The target is the protein component of bacterial ribonuclease P, the enzyme that trims the 5′ leader from precursor tRNAs. The site considered here is a largely helical surface near the target's N-terminal segment, with both hydrophobic and acidic side chains.

Target sequence: MSPLSWPRSRRLLASSRFTACYEQGRKFYTRHFVLFVLSRVDAGEGLRLGLTVSRKVGRAVRRNRIRRVLREFFRLHQEDIDRPFDIVVVPKRNLDPKTVDLALVEQEFPPVLSRVLREAPAAAHHERP

The binder is a 118-residue nanobody, with binding loops CDR1, CDR2 and CDR3.

Starting sequence: ELQLVESGGGLVQAGGSLTVSCAASGFTFSLNKMHWSRQAPGKERELVATINIFGVIKYADTVKGRFTISRDNAKNTLYLQMNSLKPEDTAMYYCAREERGDRDILYWGQGTQVTVSG

Co-folded model of the target and the binder:
Amino acid sequence: MSPLSWPRSRRLLASSRFTACYEQGRKFYTRHFVLFVLSRVDAGEGLRLGLTVSRKVGRAVRRNRIRRVLREFFRLHQEDIDRPFDIVVVPKRNLDPKTVDLALVEQEFPPVLSRVLREAPAAAHHERP
Amino acid sequence: ELQLVESGGGLVQAGGSLTVSCAASGFTFSLNKMHWSRQAPGKERELVATINIFGVIKYADTVKGRFTISRDNAKNTLYLQMNSLKPEDTAMYYCAREERGDRDILYWGQGTQVTVSG
Repeated sequence: MSPLSWPRSRRLLASSRFTACYEQGRKFYTRHFVLFVLSRVDAGEGLRLGLTVSRKVGRAVRRNRIRRVLREFFRLHQEDIDRPFDIVVVPKRNLDPKTVDLALVEQEFPPVLSRVLREAPAAAHHERP
Repeated sequence: ELQLVESGGGLVQAGGSLTVSCAASGFTFSLNKMHWSRQAPGKERELVATINIFGVIKYADTVKGRFTISRDNAKNTLYLQMNSLKPEDTAMYYCAREERGDRDILYWGQGTQVTVSG
């Protein structure tokens, strides 16, 4: 389990970091989710994930299931997203919370994350030909 | 049944170009990290290029700038475009898939031979 663990360092915990993602980050959209992506300039740890699943999405059991599925997706793929990003994921209003499973997230997120990895600014360390 | 079938190998002159491809079946191609490796006679198999499910690509230093890996998820096909070929690139080229969530489990094709003459 250690290689695919989801330690506290992978979690976006401070509200100021959520606010930074919303205000300074770049928005990317899947069919049912919004991703706010903010590149960090520090050379430290890779991806950190924050989840904003409001009460408007549904009851607590369903909100917790959505959080669990999203964390599982990022946990399984964390080695392939090895960039110092703060990402906040927010369900859109059109999401039916009953439909959320790993298959849904694996359908929607890879095309958008491919774009994120190509387009999000890197730190000041650029290789030039 | 799971199959990885490489094709497109052959004899090519140094400085030339060649594309090898890998047809995949029996698994969800788009959800698997794929790579090309090669093995020259008497040498260990070495990684050439990888492409993950997000389209993030990595190359071995010896091929960077000359080789291009790509995938077509609609056709379940992996490609390796090889330009500016050198005799050192002579090897059996293998397509591989990495088991989702477990990088230590790899499934290999039978390979396609690329021979670069001086």

The binding effects described are predictions from computed structures, and experiments might show something different. Each variant mutates the incumbent, the best binder so far. At first this is the starting design, which cannot be placed reliably on the target.

## Variant 1: positions 56 and 103

What happens with Val56Lys in CDR2 and Arg103Asn in CDR3?

Predicted binding is reduced, and the starting design remains the incumbent. The mutations move a positive charge from one loop to another, but neither design has a dependable placement, so contacts cannot explain the result.

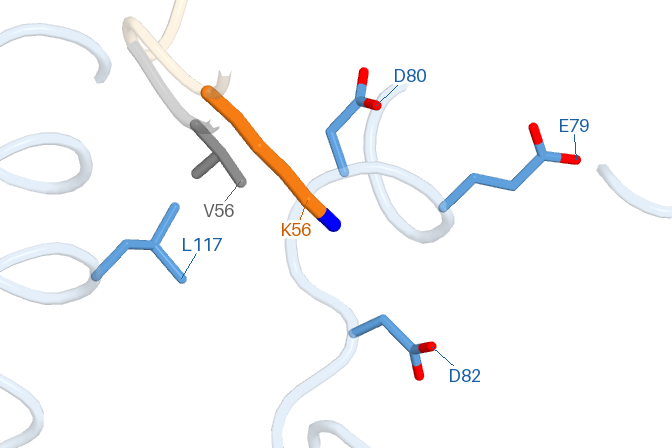
Val56Lys, with the old side chain in gray, the new one in orange, and target Glu79, Asp80, Asp82 and Leu117 in blue. The close-ups each come from a single predicted structure, whose polar contacts are dashed; a bond that most other predictions lack is treated as absent in the text.

## Variant 2: positions 100 and 102

How does the binder fare with Arg100Pro and Asp102Arg, both in CDR3?

Predicted binding is greatly improved, and both mutations are carried forward. The binder now has a credible placement, in which Pro100 grazes target Leu76 and His77 while Arg102 has no lasting partner. Proline restricts the backbone and may hold the loop in a useful shape, although this variant cannot separate the two mutations' effects.

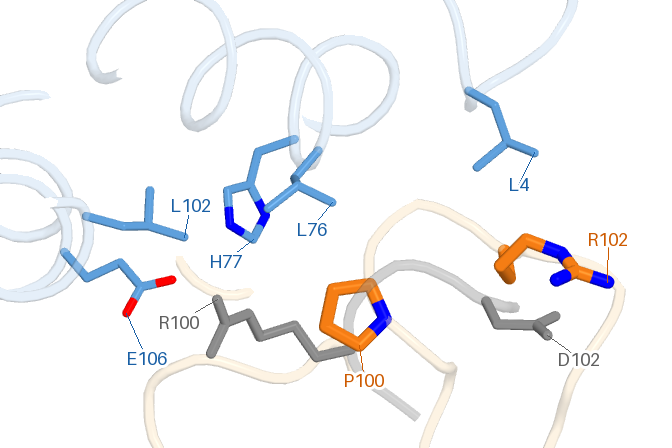
Arg100Pro and Asp102Arg, with target Leu4, Leu76, His77, Leu102 and Glu106.

## Variant 3: positions 56 and 102

What follows from Val56Thr in CDR2 together with Arg102Asp in CDR3?

This variant is expected to be a weaker binder. Val56 rests against target Leu117, which the more polar threonine only brushes. Asp102 meets target Met1, and binder Arg103 gains a salt bridge to target Asp80, but binder Gly101 loses its backbone hydrogen bond to target Leu76. The losses appear to outweigh the gains.

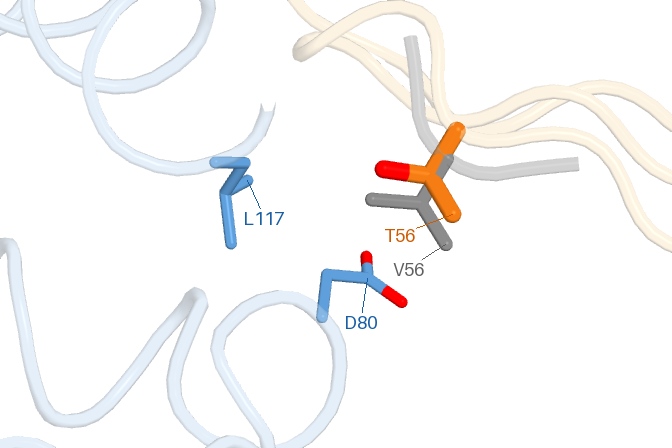
Val56Thr, with target Asp80 and Leu117.

## Variant 4: positions 31 and 54

What is the effect of Leu31Gln in CDR1 combined with Phe54Tyr in CDR2?

Predicted binding is sharply reduced. In the incumbent, Leu31 lies against target Glu106. Phe54 sits among target His77, Asp80, Ile81, Pro110, Leu113, Ser114 and Leu117, and its backbone hydrogen-bonds to that serine. The variant has no reliable placement. Both mutations add polar groups, which are costly to bury without a partner, and either could be responsible.

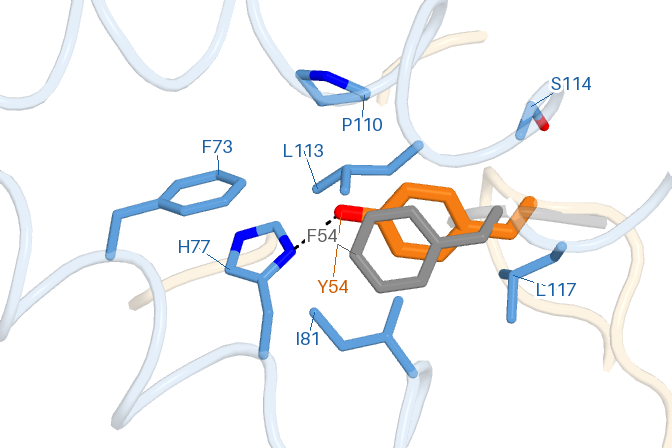
Phe54Tyr, with target Phe73, His77, Ile81, Pro110, Leu113, Ser114 and Leu117.

## Variant 5: position 103

What does Arg103Leu in CDR3 do on its own?

It reduces predicted binding. Arg103 lies against target Glu79 and forms a salt bridge with it. Leucine still touches that glutamate and also reaches target Pro3, but cannot pair with a charge. The added hydrophobic contact seems too little to replace what arginine provides.

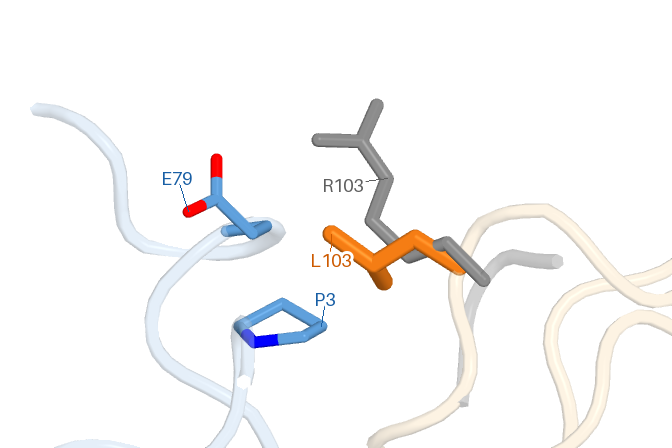
Arg103Leu, with target Pro3 and Glu79.

## Variant 6: position 54

How does Phe54Ile, a swap between hydrophobic residues in CDR2, compare with the incumbent?

It is expected to be a much weaker binder. Isoleucine keeps contact with target Ile81, Leu113 and Leu117, but loses target His77, Asp80, Pro110 and Ser114, along with the backbone hydrogen bond. Hydrophobicity alone appears insufficient: this pocket probably needs the reach and flat face of the phenyl ring.

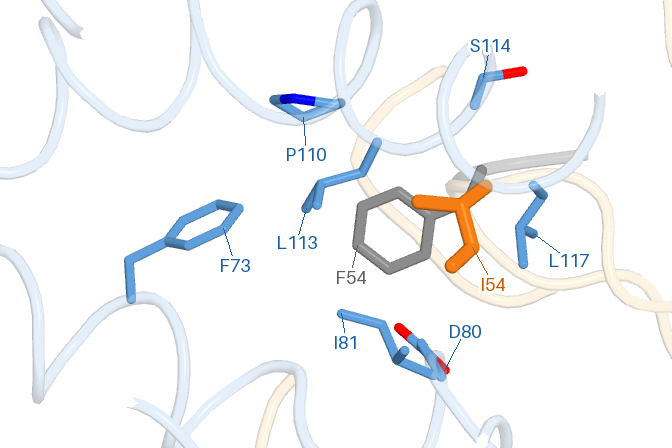
Phe54Ile, with target Phe73, Asp80, Ile81, Pro110, Leu113, Ser114 and Leu117.

## Variant 7: position 31

What comes of Leu31His in CDR1?

Predicted binding is greatly reduced. Leu31 packs against target Glu106, whereas the histidine variant cannot be positioned with confidence. Histidine might seem a natural neighbor for glutamate, but a glutamate also has a nonpolar stem, and leucine may be better suited to resting on it.

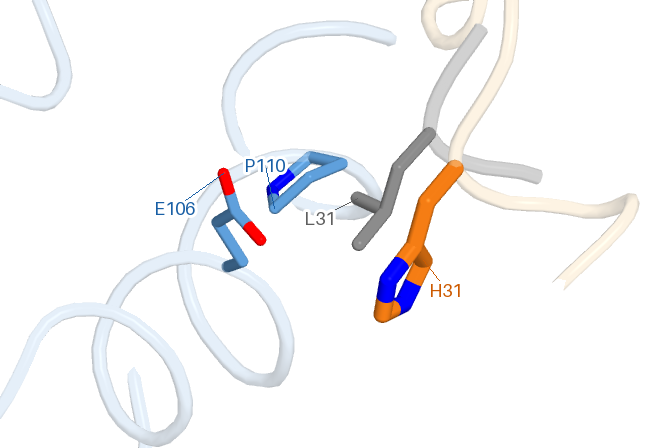
Leu31His, with target Glu106 and Pro110.

## Variant 8: positions 55 and 102

Where do Gly55Leu in CDR2 and Arg102Pro in CDR3 leave the design?

They leave it with reduced predicted binding. Neither original residue has a persistent target contact, while Leu55 skims target Ser114 and Pro102 meets target Leu4. However, the backbone hydrogen bond between binder Gly101 and target Leu76 disappears again. Both mutations limit backbone freedom, so the new contacts may come at the expense of loop shape.

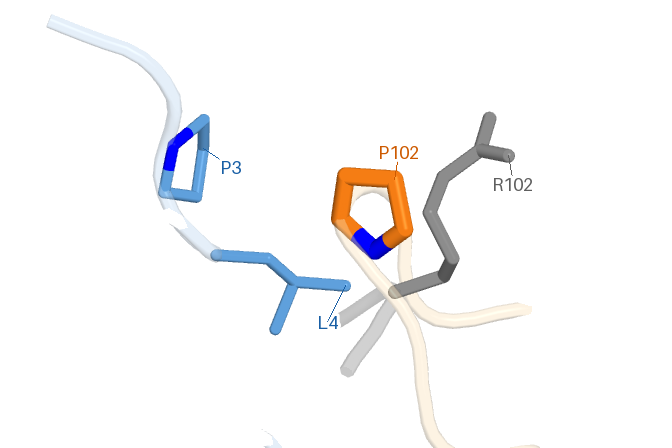
Arg102Pro, with target Pro3 and Leu4.

## Variant 9: positions 54 and 101

What if Phe54Ser in CDR2 is paired with Gly101Ala in CDR3?

A far weaker binder is expected, with no trustworthy placement. Serine is small and polar, and unlikely to fill the pocket that Phe54 occupies. Alanine may also disfavor the conformation that lets Gly101 bond to the backbone of target Leu76. Phe54Ile suggests that losing the ring could suffice, so the cost of Gly101Ala remains unknown.

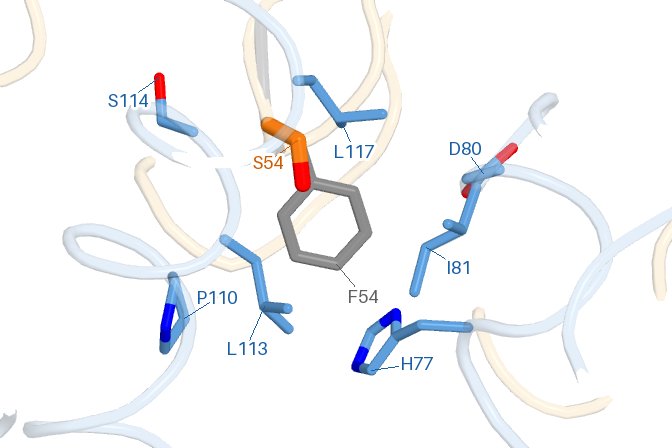
Phe54Ser laid onto the incumbent's pose, with target His77, Asp80, Ile81, Pro110, Leu113, Ser114 and Leu117.

## Variant 10: positions 99 and 104

How do the CDR3 mutations Glu99Asp and Asp104Pro affect the binder?

Predicted binding is reduced. Neither position engages the target consistently, before or after, yet binder Arg103 stops packing against target Glu79. This points to an indirect effect, in which the shorter acid or the rigid proline shifts the loop.

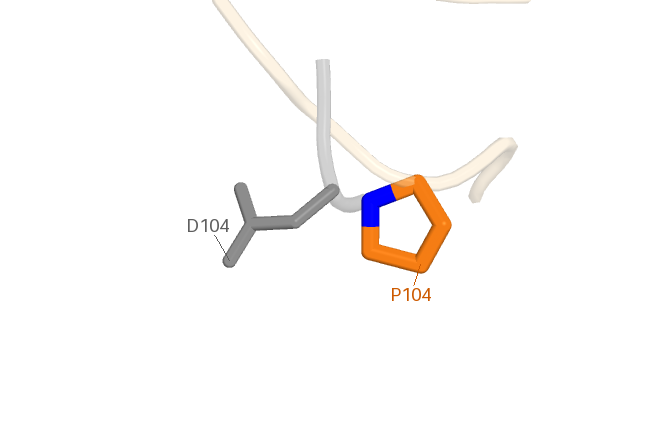
Asp104Pro, with no target residue near enough to draw.

## Variant 11: position 103

What is the result of Arg103Lys, which keeps a positive charge in CDR3?

Predicted binding is essentially unchanged, and the incumbent stays. Lysine makes only glancing contact with target Glu79, without arginine's salt bridge. That bridge therefore looks dispensable, and leucine's earlier penalty may instead reflect a poor fit for an extended hydrophobic side chain beside the acid.

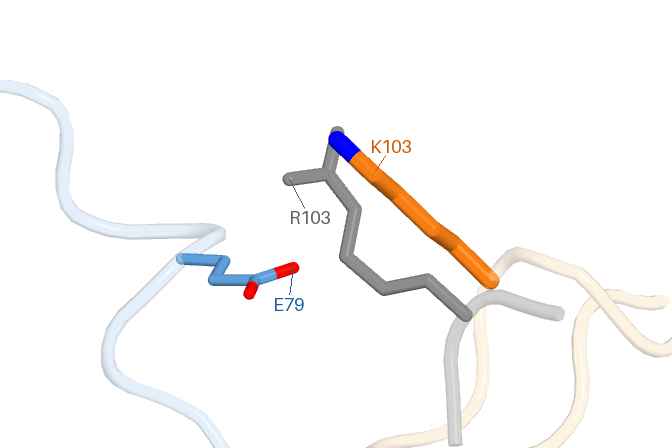
Arg103Lys, with target Glu79.

## Variant 12: positions 104 and 105

What do Asp104Gly and Ile105Asn do together in CDR3?

They improve predicted binding, and this variant becomes the incumbent. Neither the old residues nor the new ones touch the target steadily, so contacts offer no explanation. Removing a negative charge near an acidic surface, freeing the backbone and replacing a hydrophobic side chain are all possible contributors.

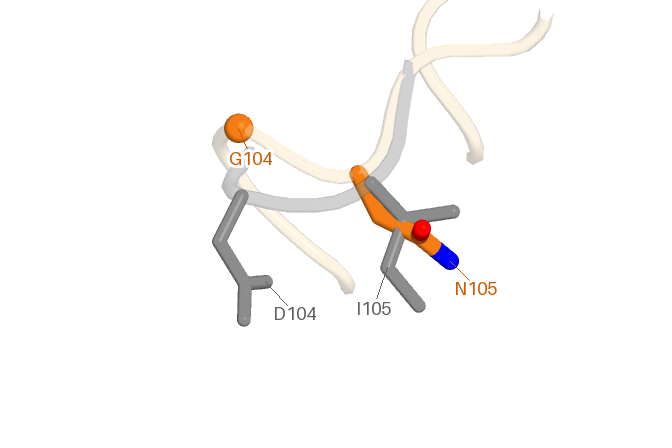
Asp104Gly and Ile105Asn, with no target residue close enough to show.

## Variant 13: position 103

How does the new incumbent respond to Arg103Pro in CDR3?

The variant is expected to be a stronger binder, and the mutation is kept. Proline gives up the salt bridge but stays against target Glu79 and adds target Leu4. Binder Gly101 gains a backbone hydrogen bond to that leucine, binder Arg102 settles against target Pro3, and binder Phe54 picks up packing against target Ser114. Unlike leucine or lysine, proline locks the backbone, which may align CDR3 with the target's N-terminal segment.

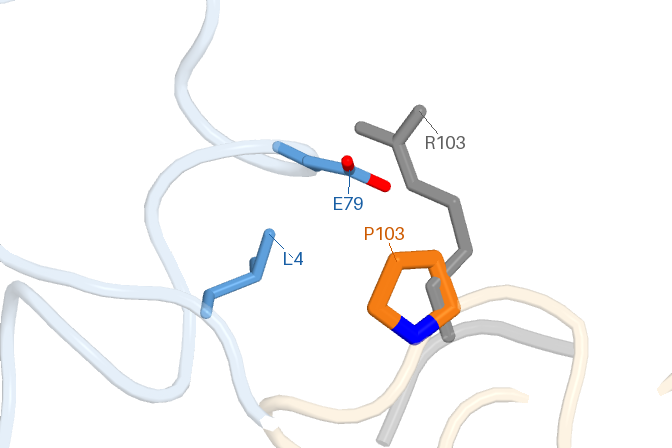
Arg103Pro, with target Leu4 and Glu79.

## Variant 14: position 105

What happens when Asn105Val is introduced into CDR3?

Predicted binding is reduced. In the present incumbent, Asn105 has come to rest against target Met1, and valine fails to hold that contact. Valine branches close to the backbone, like the original isoleucine, and that shape may suit this part of the loop poorly despite the hydrophobic neighbor.

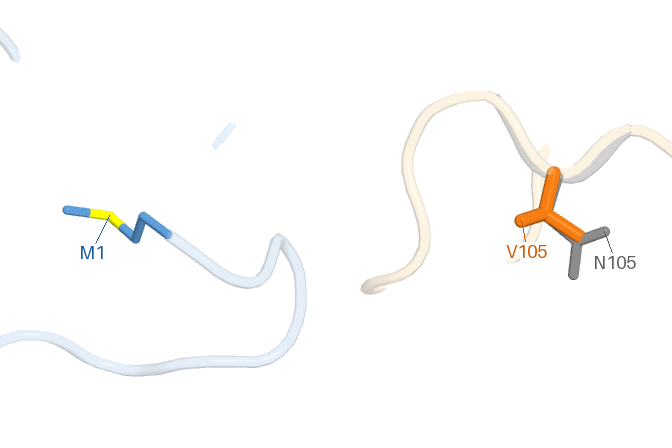
Asn105Val, with target Met1.

## Variant 15: position 102

How does Arg102Ser in CDR3 turn out?

A weaker binder is predicted. Arg102 leans on target Pro3, while serine finds no stable partner. Packing is also lost between binder Pro100 and target Leu76, and between binder Asn105 and target Met1. Arginine's long side chain may thus help seat the whole loop.

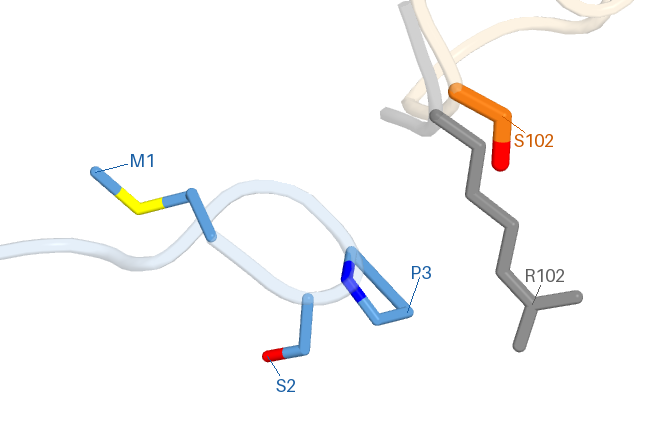
Arg102Ser, with target Met1, Ser2 and Pro3.

## Variant 16: positions 100 and 102

What if Pro100Arg and Arg102Asp return these CDR3 positions to their starting residues?

Predicted binding is heavily reduced. Pro100 sits against target Leu76 and His77; arginine keeps the histidine, loses the leucine and forms a salt bridge with target Glu106. Asp102 trades packing on target Pro3 for a faint touch of target Leu4. Binder Gly101 loses its hydrogen bond to target Leu4, and binder Asn105 leaves target Met1. The new salt bridge apparently cannot offset a loosened loop.

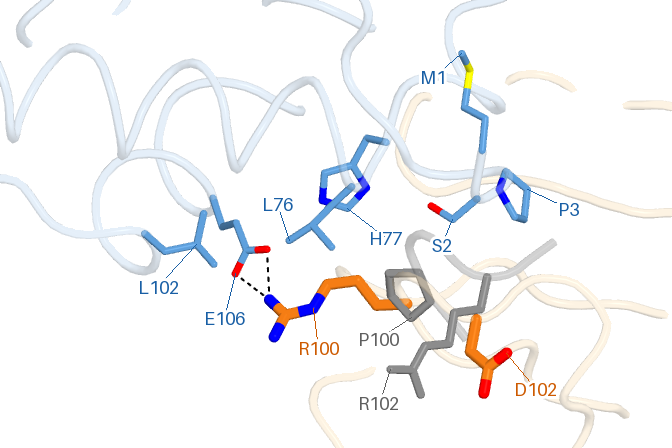
Pro100Arg and Arg102Asp, with target Met1, Ser2, Pro3, Leu76, His77, Leu102 and Glu106.

## Variant 17: positions 53 and 100

What results from Ile53Val in CDR2 with Pro100Glu in CDR3?

This variant is expected to be a much weaker binder. Ile53 and Pro100 both contact target His77, with the proline also against target Leu76, but the variant has no dependable placement. Valine offers less packing surface, while glutamate removes a backbone restraint and adds negative charge near target Glu106. Either mutation could contribute.

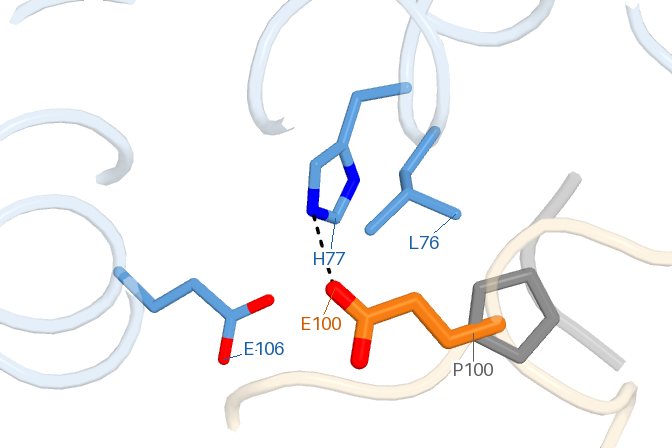
Pro100Glu, with target Leu76, His77 and Glu106.

## The resulting design

The best design is variant 13, with predicted binding greatly improved over the start and a confidently modelled interface. It carries Arg100Pro, Asp102Arg, Arg103Pro, Asp104Gly and Ile105Asn, all in CDR3.

Final sequence: ELQLVESGGGLVQAGGSLTVSCAASGFTFSLNKMHWSRQAPGKERELVATINIFGVIKYADTVKGRFTISRDNAKNTLYLQMNSLKPEDTAMYYCAREEPGRPGNLYWGQGTQVTVSG

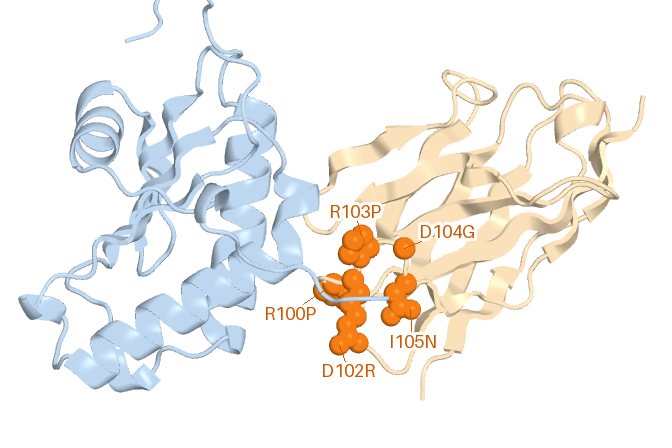
The final complex, with the target in pale blue, the binder in pale orange, and side chains that differ from the start as orange spheres.

## What this target wants from a binder

The predictions favor phenylalanine at binder position 54, filling the largely hydrophobic pocket around target Phe73, Ile81, Pro110, Leu113 and Leu117. Nonpolar binder residues flank it: Leu31 on target Glu106, Ile53 on target His77 and Val56 on target Leu117. Binder Lys33 forms a salt bridge with target Asp80, which binder Asn52 also touches, though neither position is varied here.

In CDR3, the predictions appear to favor loop shape over added salt bridges. Prolines at 100 and 103 pack against the target, Gly101 bonds to the backbones of target Leu4 and Leu76, the long Arg102 reaches target Pro3, and Asn105, following Gly104, meets target Met1.

They disfavor smaller side chains at 54, histidine at 31, serine at 102, leucine at 103 and valine at 105. Paired mutations also caution, less directly, against charged residues at 100 and added polarity at 54 or 56. A new contact tends not to pay in these models when it costs Gly101 a backbone hydrogen bond to the target.